The starting design is a 65-residue helical minibinder against a nuclear transport factor 2 family protein from Gammaproteobacteria.

Target sequence: MKSFTCYSLVSTFLFVFMGYSASTFSSQNYPDSDVSTIEEIIDAYYEVISGPQGFKYDAEKDGFLHAPNAIITRFSEAGEFQRHTLSDEQLSLLEPYLEGFYEVEINRVIEEYGDIAHVWSTFEMRKSPDSDAFMRGINSISLYYKEDRWWIASWSTQNETDKEIPEKYLLNNNQ

Starting binder sequence: MTLLEILEEGKAEGMTIEEFEEFAKEHIREIFERSPSEDDDDDDREEYMDYMLSFLVNRYRAETQ

Predicted starting complex, target first:
């Protein structure tokens, strides 16, 4: 019974976009600095989904970070494979958060070749910035560079199971 | 009802866009009622409900055209 929606409802809202959201989440309405480097776009992702109880998820900002029709895969708590578009994930994220939810990165490993990249991003989930993590895992993130910016093409997410996260994904922080 | 359930119900019933918008608006209000928090400004709640509604109607339009 592990669904991102069951205990991690998160939402943010900007007031302005009723009735004129074009057909896509346009890059023109958000700072280029959020998508100028791989580090910036991953940081922006974690920021856009994290917030306190009652946090109102900014679906338009999150859409700006992702390629059109970006794909998210994960495994449920029962071990079932799930494959969703970003828009499907957003249906649950838009519901007001019942509790604080923060997805915080604790390690990243970036591999780049030309205009493509991959990131192993180790995360923890917390109910507040200062609370103990109640979950951790890895986001496997595929990205590409196009139109003078980075785009998140897909995420594959695995929460830690009875097999612990390998040490090499816990120790190589770049501070 | 969750937002996903609202979307699927509209499709199953074959609602017009106008029928779906009315249906979704009512159920979005219920979502806020079951998720009580320290009261936001009434304007903030209305704006966010409109945001959720716009998202859902756009999805419905794209999937039923």
């Amino acid at each position: 019974m592990k669904s991102f929606t069951c205990y991690s409802l998160v939402s943010t809202f900007l007031f302005v976009f009723m009735g004129y959201s074009a057909s896509t989440f346009s890059s023109q309405n958000y700072p280029d600095s959020d998508v100028s480097t791989i580090e910036e776009i991953i940081d922006a992702y974690y920021e856009v989904i994290s917030g306190p109880q009652g946090f109102k998820y900014d679906a338009e900002k999150d859409g700006f970070l992702h390629a059109p029709n970006a794909i998210i895969t994960r495994f449920s708590e029962a071990g079932e494979f799930q494959r969703h578009t970003l828009s499907d994930e957003q249906l649950s994220l838009l519901e007001p958060y019942l509790e604080g939810f923060y997805e915080v990165e604790i390690n990243r490993v970036i591999e780049e070749y030309g205009d493509i990249a991959h990131v192993w991003s180790t995360f923890e989930m917390r109910k507040s910035p200062d609370s103990d993590a109640f979950m951790r895992g890895i986001n496997s993130i595929s990205l590409y560079y196009k139109e003078d910016r980075w785009w998140i093409a897909s995420w594959s997410t695995q929460n830690e199971t009875d097999k612990e996260i390998p040490e090499k994904y816990l120790l190589n922080n770049n501070q | 009802m969750t937002l996903l359930e609202i979307l699927e119900e509209g499709k199953a019933e074959g609602m017009t866009i106008e029928e779906f918008e009315e249906f979704a608006k009512e159920h979005i209000r219920e979502i806020f009622e079951r998720s009580p928090s320290e009261d936001d400004d009434d304007d903030d709640r209305e704006e966010y409900m409109d945001y959720m509604l716009s998202f859902l109607v756009n999805r419905y339009r794209a999937e039923t055209q």

All structures and binding changes described here are computational predictions, not measurements.

The binder rests mainly on its third helix, where Y48, Y51 and F55 gather around target L94 and R59 reaches target S87 and D88. On the first helix, L3 and L4 lie against target L91, and the backbone of L3 hydrogen-bonds to target E95. On the second, F32 meets target P96 and R34 pairs with target E95. Binder loop residue D40 forms a salt bridge with target K56. This design is the initial lead, and each candidate is built from and compared with the current lead.

## Candidate 1

R34->K alters the partner of target E95. Y48->Q replaces a ring that lies against target K56, L94 and P96 and hydrogen-bonds to the target backbone at Y57 and L94. The binder with these mutations is predicted to underperform the current lead. K34 makes no lasting contact, and Q48 retains only target K56. Glutamine probably cannot cover the surface that tyrosine does, although either mutation could be responsible.

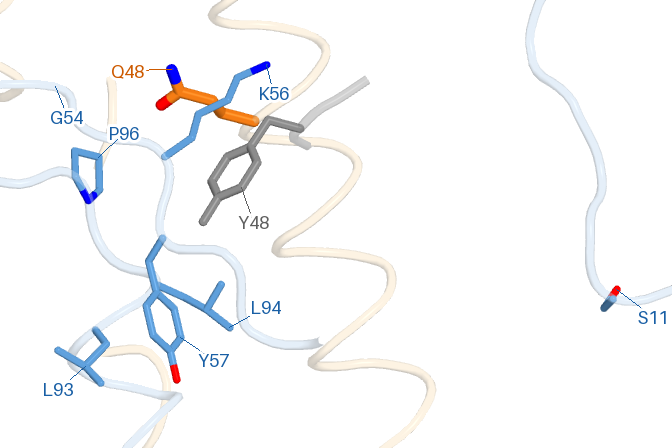
Y48->Q, with the old side chain in gray, the new one in orange, and target residues including K56, Y57, L94 and P96 in blue. These views use one predicted model apiece and draw its polar contacts as dashes; only those that persist from model to model count as bonds in the text.

## Candidate 2

R34->A and R59->Y replace the arginines paired with target E95 and D88, respectively. In silico, they should lower affinity sharply. The binder shifts, and A34 is out of contact. Y59 lies against target S87, D88 and L91 and hydrogen-bonds to D88, which apparently does not make up for the lost salt bridges.

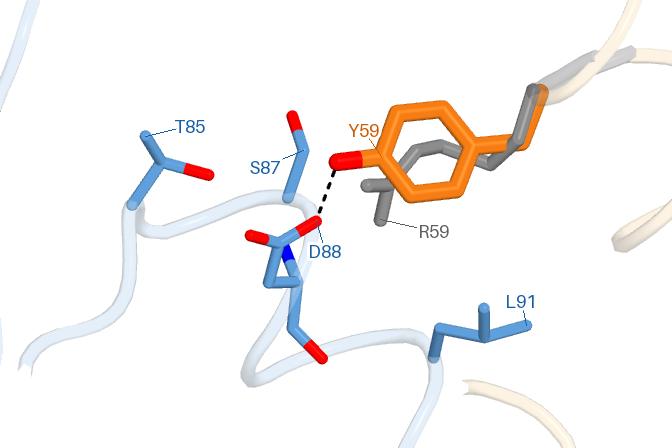
R59->Y beside target S87, D88 and L91, with the old binder overlaid on the new pose.

## Candidate 3

D50->Y changes a third-helix residue with no stable contact. Y51->R replaces a ring that touches target A59 and L94 and hydrogen-bonds to target D58 and the backbone of A59 and E60. Predicted engagement of the target persists essentially unchanged. The binder repositions, with Y50 free and R51 only grazing target F25 and Q28. The contacts do not explain why the loss is tolerated.

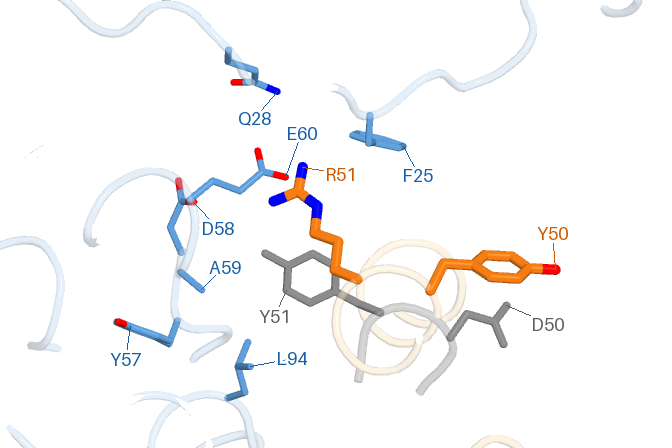
Y51->R and D50->Y, with target F25, Q28, D58, A59, E60 and L94.

## Candidate 4

R34->A again replaces the partner of target E95, while R59->F replaces that of target S87 and D88. Modelled binding gets much worse. In a shifted pose, A34 is disengaged and F59 rests on target S87 and L91. Phenylalanine offers neither charge nor side-chain hydrogen bonds, so the lost polar pairings are again a plausible cause.

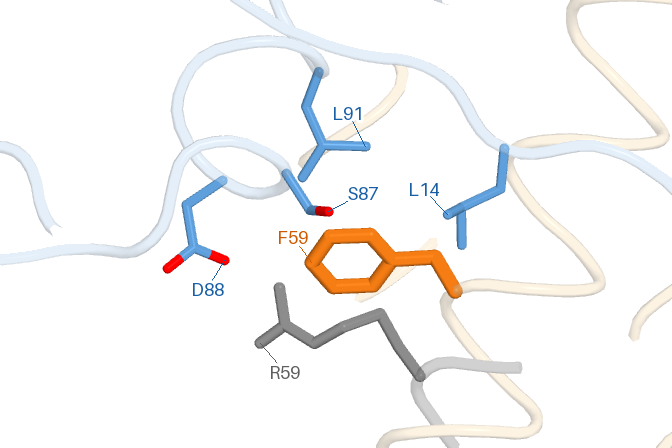
R59->F, with target S87, D88 and L91.

## Candidate 5

Y48->V shrinks the residue spanning target K56, L94 and P96, and F55->W enlarges the ring seated among target S87, Q90, L91 and L94. When both are introduced, the predicted complex is far weaker. No reliable binding arrangement emerges, so new contacts cannot be assigned or used to explain the result.

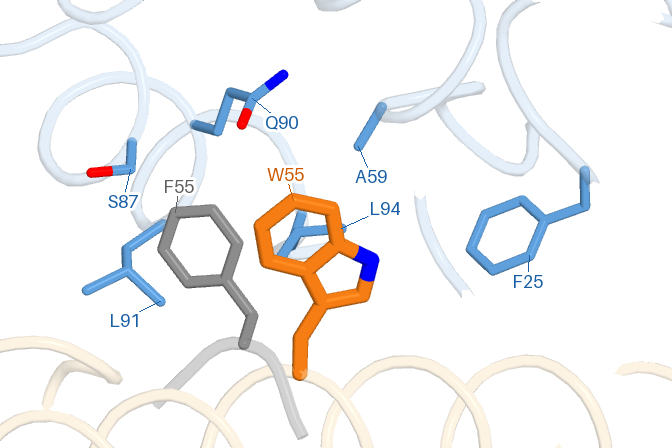
F55->W, with target S87, Q90, L91 and L94.

## Candidate 6

Y51->V and F55->I place branched aliphatic side chains where rings meet target D58 to E60 and the target helix bearing L94. In this variant, the computed interaction is greatly weakened. V51 has no persistent partner, and I55 reaches only target L94. Both side chains may be too short, although their effects cannot be separated.

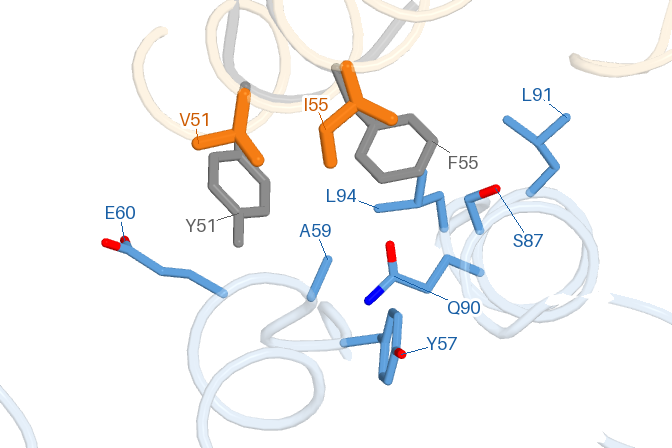
F55->I and Y51->V, with target A59, E60, Q90, L91 and L94.

## Candidate 7

L4->V shortens a residue touching target L91, and Y48->I removes the ring spanning target K56, L94 and P96. This binder is predicted to fall far short of the current lead. The pose moves, and V4 keeps its contact while I48 holds only target K56. The lost packing and backbone hydrogen bonds make position 48 the likelier cause.

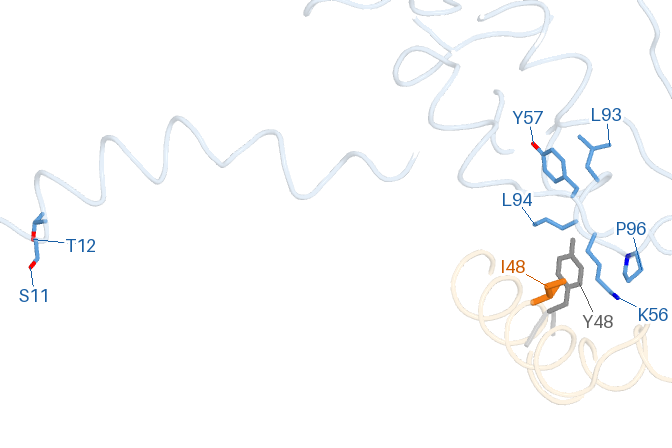
Y48->I, with target K56, Y57, L94 and P96.

## Candidate 8

Y51->W enlarges the ring beside target D58 to E60, and F55->Y adds a hydroxyl to the ring among target S87, Q90, L91 and L94. In silico, the pair should reduce affinity substantially. The binder shifts, leaving W51 on target L94 and Y55 on target L91 and L94. Binder Y48 and R59 also lose hydrogen bonds, suggesting that the added bulk unseats the third helix.

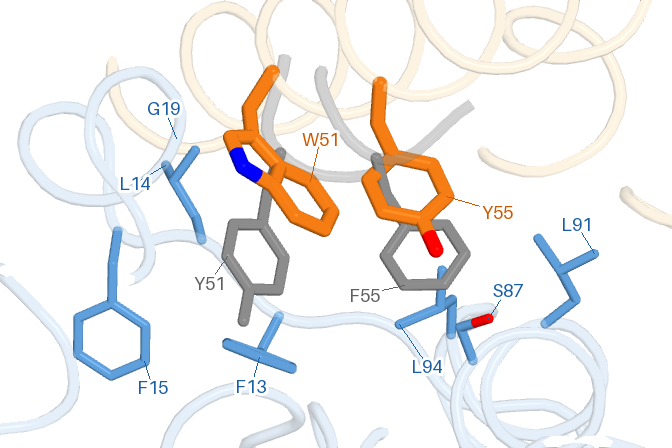
Y51->W and F55->Y, with target S87, L91 and L94.

## Candidate 9

S35->L changes a loop residue that grazes target L98, and Y48->I again replaces the tyrosine on target K56, L94 and P96. Predicted engagement wanes markedly. In the altered pose, L35 lies against target P96 and L98, but I48 merely brushes target G54 and binder D40 loses its salt bridge. The new loop packing seems unable to offset these losses.

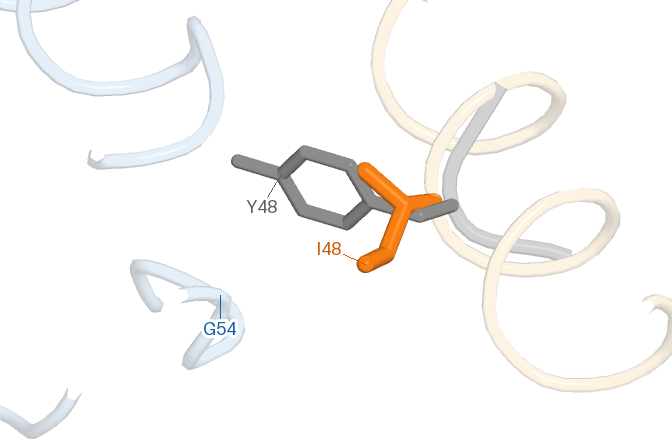
Y48->I near target G54, with the old binder overlaid on the new pose.

## Candidate 10

Y48->Q removes the ring that bridges target K56 and L94, while D50->I changes a noncontacting position. Modelled binding gets much worse. Q48 touches only target K56, I50 remains free, and the salt bridge of binder D40 disappears. The recurring decline when Y48 is replaced, whatever the accompanying mutation, suggests that this tyrosine is an anchor.

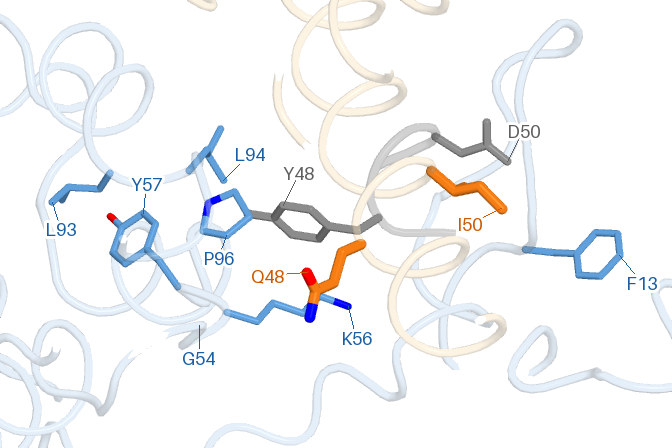
Y48->Q and D50->I, with target K56, Y57, L94 and P96.

## Candidate 11

E47->I changes a third-helix residue with no regular partner, and R59->L replaces the arginine bonded to target S87 and D88. With both introduced, the predicted complex is weaker. The binder shifts, I47 stays free, and L59 rests on target S87 and L91. Binder E63 now approaches the similarly charged target D88, which may be unfavorable without a positive residue at position 59.

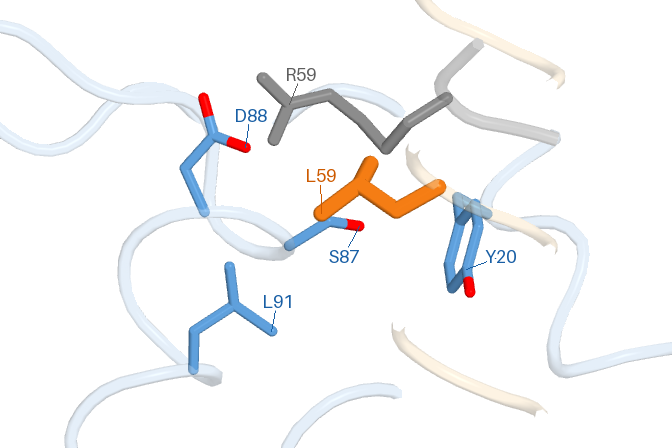
R59->L, with target S87, D88 and L91.

## Candidate 12

F55->Y modifies the ring among target S87, Q90, L91 and L94, and R59->Q neutralizes the partner of target D88. The computed interaction is greatly weakened. Y55 hydrogen-bonds to target Q90 and the S87 backbone, and Q59 to target D88. However, binder Y51 loses its packing on target A59 and L94, and binder E63 nears target D88. The new bonds probably cannot replace the lost packing and charge pairing.

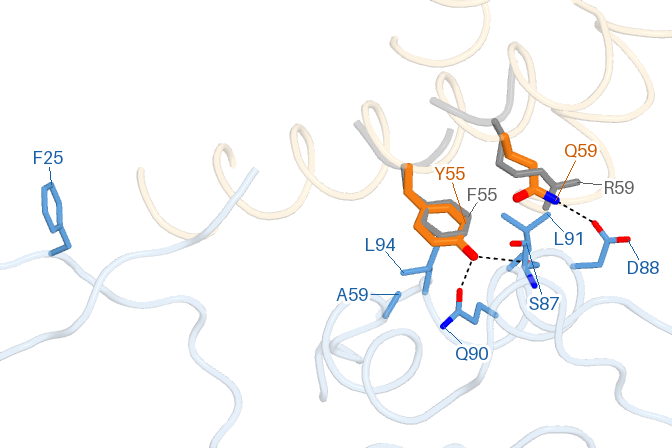
F55->Y and R59->Q, with target A59, S87, D88, Q90 and L94.

## Candidate 13

D44->E and M52->V alter third-helix residues at the edge of contact, the former near target K56 and the latter near target L94 and P96. This binder is predicted to outbind the current lead. E44 remains marginal, whereas V52 settles on target L94 and binder I31 gains target P96. Binder Y48 gives up its contacts with target L94. The compact valine may allow a better fit, although its effect is not isolated. Both mutations are carried forward.

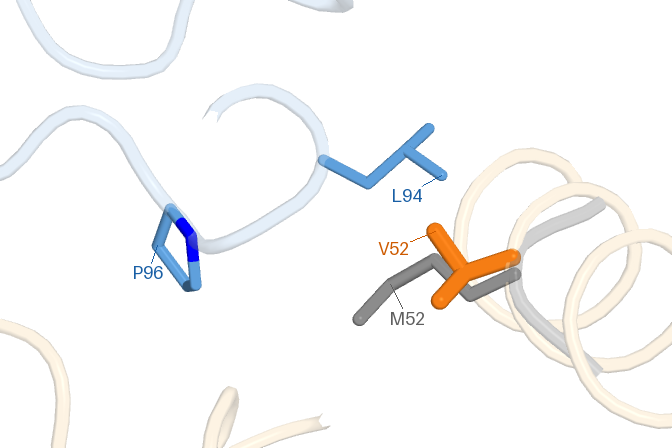
M52->V, with target L94 and P96.

## Candidate 14

L4->R replaces a leucine on target L91, and A62->E changes a noncontacting residue late in the third helix. In silico, they should not appreciably alter affinity. R4 keeps target L91 and adds a salt bridge to target D88, while E62 stays free. The cost of stripping water from the charges may cancel the gain. Neither mutation is retained.

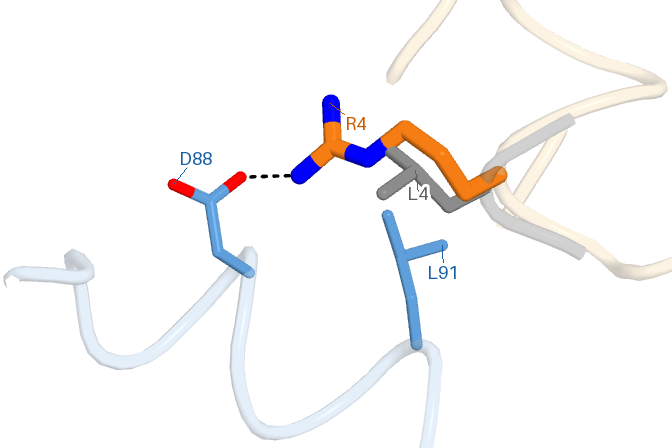
L4->R, with target D88 and L91.

## Candidate 15

Y51->R replaces the ring contacting target D58 to E60 and L94, and L56->D puts a charge on a third-helix residue that skims target L91. Predicted engagement wanes. The binder moves, R51 finds no stable partner, D56 stays marginal, and binder F55 loses target A59. Because Y51->R is tolerated in candidate 3, an aspartate near a hydrophobic surface may contribute, although the backgrounds differ.

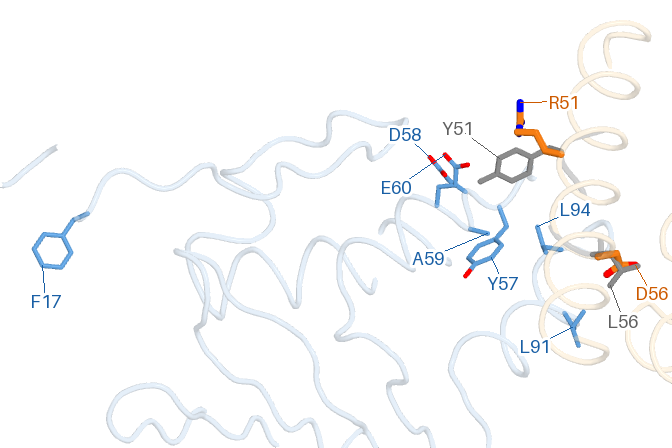
Y51->R and L56->D, with target D58, A59, E60, L91 and L94.

## Candidate 16

V52->L lengthens the residue on target L94, and F55->L removes the ring that now touches target A59, Q90, L91 and L94. Modelled binding gets far worse. Both leucines make only glancing contact in a shifted pose, and binder I31 and D40 lose target P96 and K56, respectively. Shape, beyond hydrophobicity alone, appears to matter here.

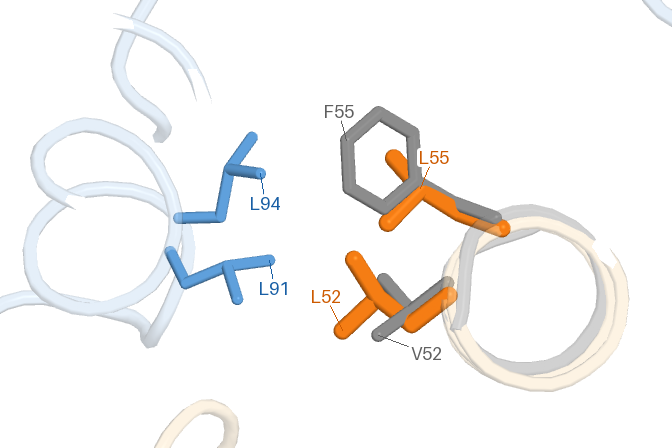
F55->L and V52->L beside target L91 and L94, with the old binder overlaid on the new pose.

## Candidate 17

T16->S changes a noncontacting loop residue, and R59->K exchanges the basic side chain that meets target S87 and D88. When both are introduced, the predicted complex is tighter. K59 loses the bond to the target backbone but keeps a hydrogen bond to target S87 and the salt bridge to D88, and adds packing on target L91. Binder E63 also approaches target D88. Since S16 makes no lasting contact, lysine's combination of charge and aliphatic packing is the likelier explanation. Both mutations join the current lead.

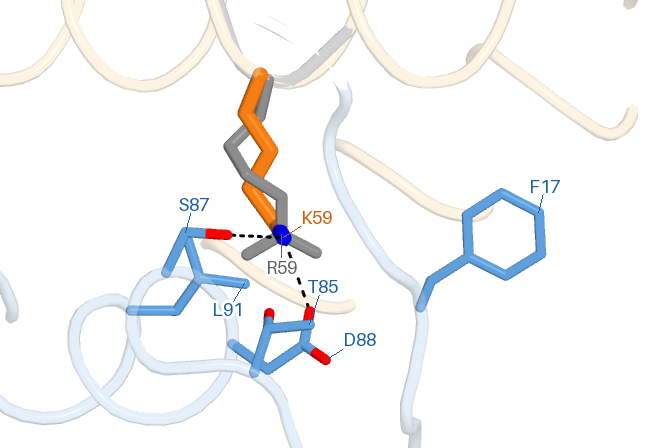
R59->K beside target S87, D88 and L91, with the old binder overlaid on the new pose.

## Candidate 18

S35->A changes a loop residue now resting on target P96, and E38->V changes a nearby one with no stable contact. The computed interaction is preserved at about the same level. A35 still meets target P96 and V38 remains free, suggesting that neither the hydroxyl nor the charge is needed. The current lead stands.

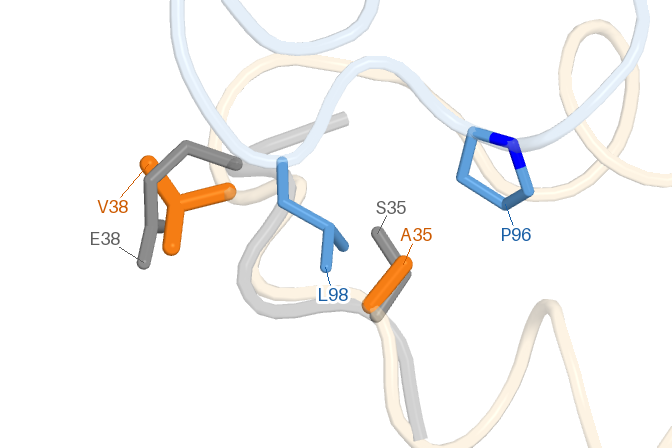
S35->A and E38->V, with target P96 and L98.

## Candidate 19

L4->R again replaces the leucine on target L91, now with D43->E at a noncontacting third-helix position. This binder is predicted to roughly match the current lead. R4 retains target L91 and hydrogen-bonds to the backbone of target D88, while E43 stays free. Arginine's aliphatic stem probably stands in for leucine. Neither mutation is kept.

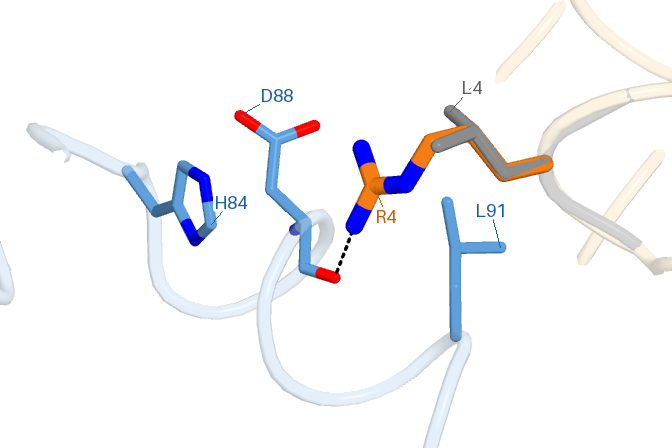
L4->R beside target D88 and L91, with the old binder overlaid on the new pose.

## Final design and target preferences

The best design is candidate 17, which carries T16->S, D44->E, M52->V and R59->K and is predicted to bind far better than the starting design. Its interface is modelled with confidence.

Final binder sequence: MTLLEILEEGKAEGMSIEEFEEFAKEHIREIFERSPSEDDDDDEREEYMDYVLSFLVNKYRAETQ

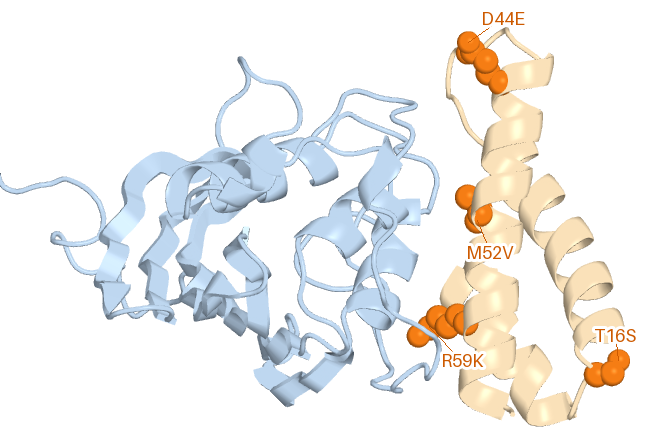
The final complex, with the target in pale blue, the binder in pale orange, and side chains that differ from the start as orange spheres.

The predictions favor a binder helix that fits closely over target L91 and L94, with polar anchors at either end. They favor tyrosine at binder position 48, lying on target K56 and bonding to the Y57 backbone, and phenylalanine at position 55. Every candidate replacing either ring fares worse, although each also carries a second mutation. Compact valine appears to suit position 52. Position 59 appears to need a positive charge facing target D88, with lysine in the best design. Binder Y51 contributes hydrogen bonds at target D58 to E60, but its replacement is tolerated in one candidate.

Around this core, binder L3 and L4 cover target L91, L94 and E95, while binder I31, F32, S35 and P36 cover target P96 and L98. Binder D39 supplies the final salt bridge to target K56. Positions 4 and 35 accept arginine and alanine, respectively, without predicted gain. The predictions argue against resizing the rings at 48 and 55, adding a hydroxyl at 55, neutralizing 59, or trading central packing for extra hydrogen bonds or peripheral contacts.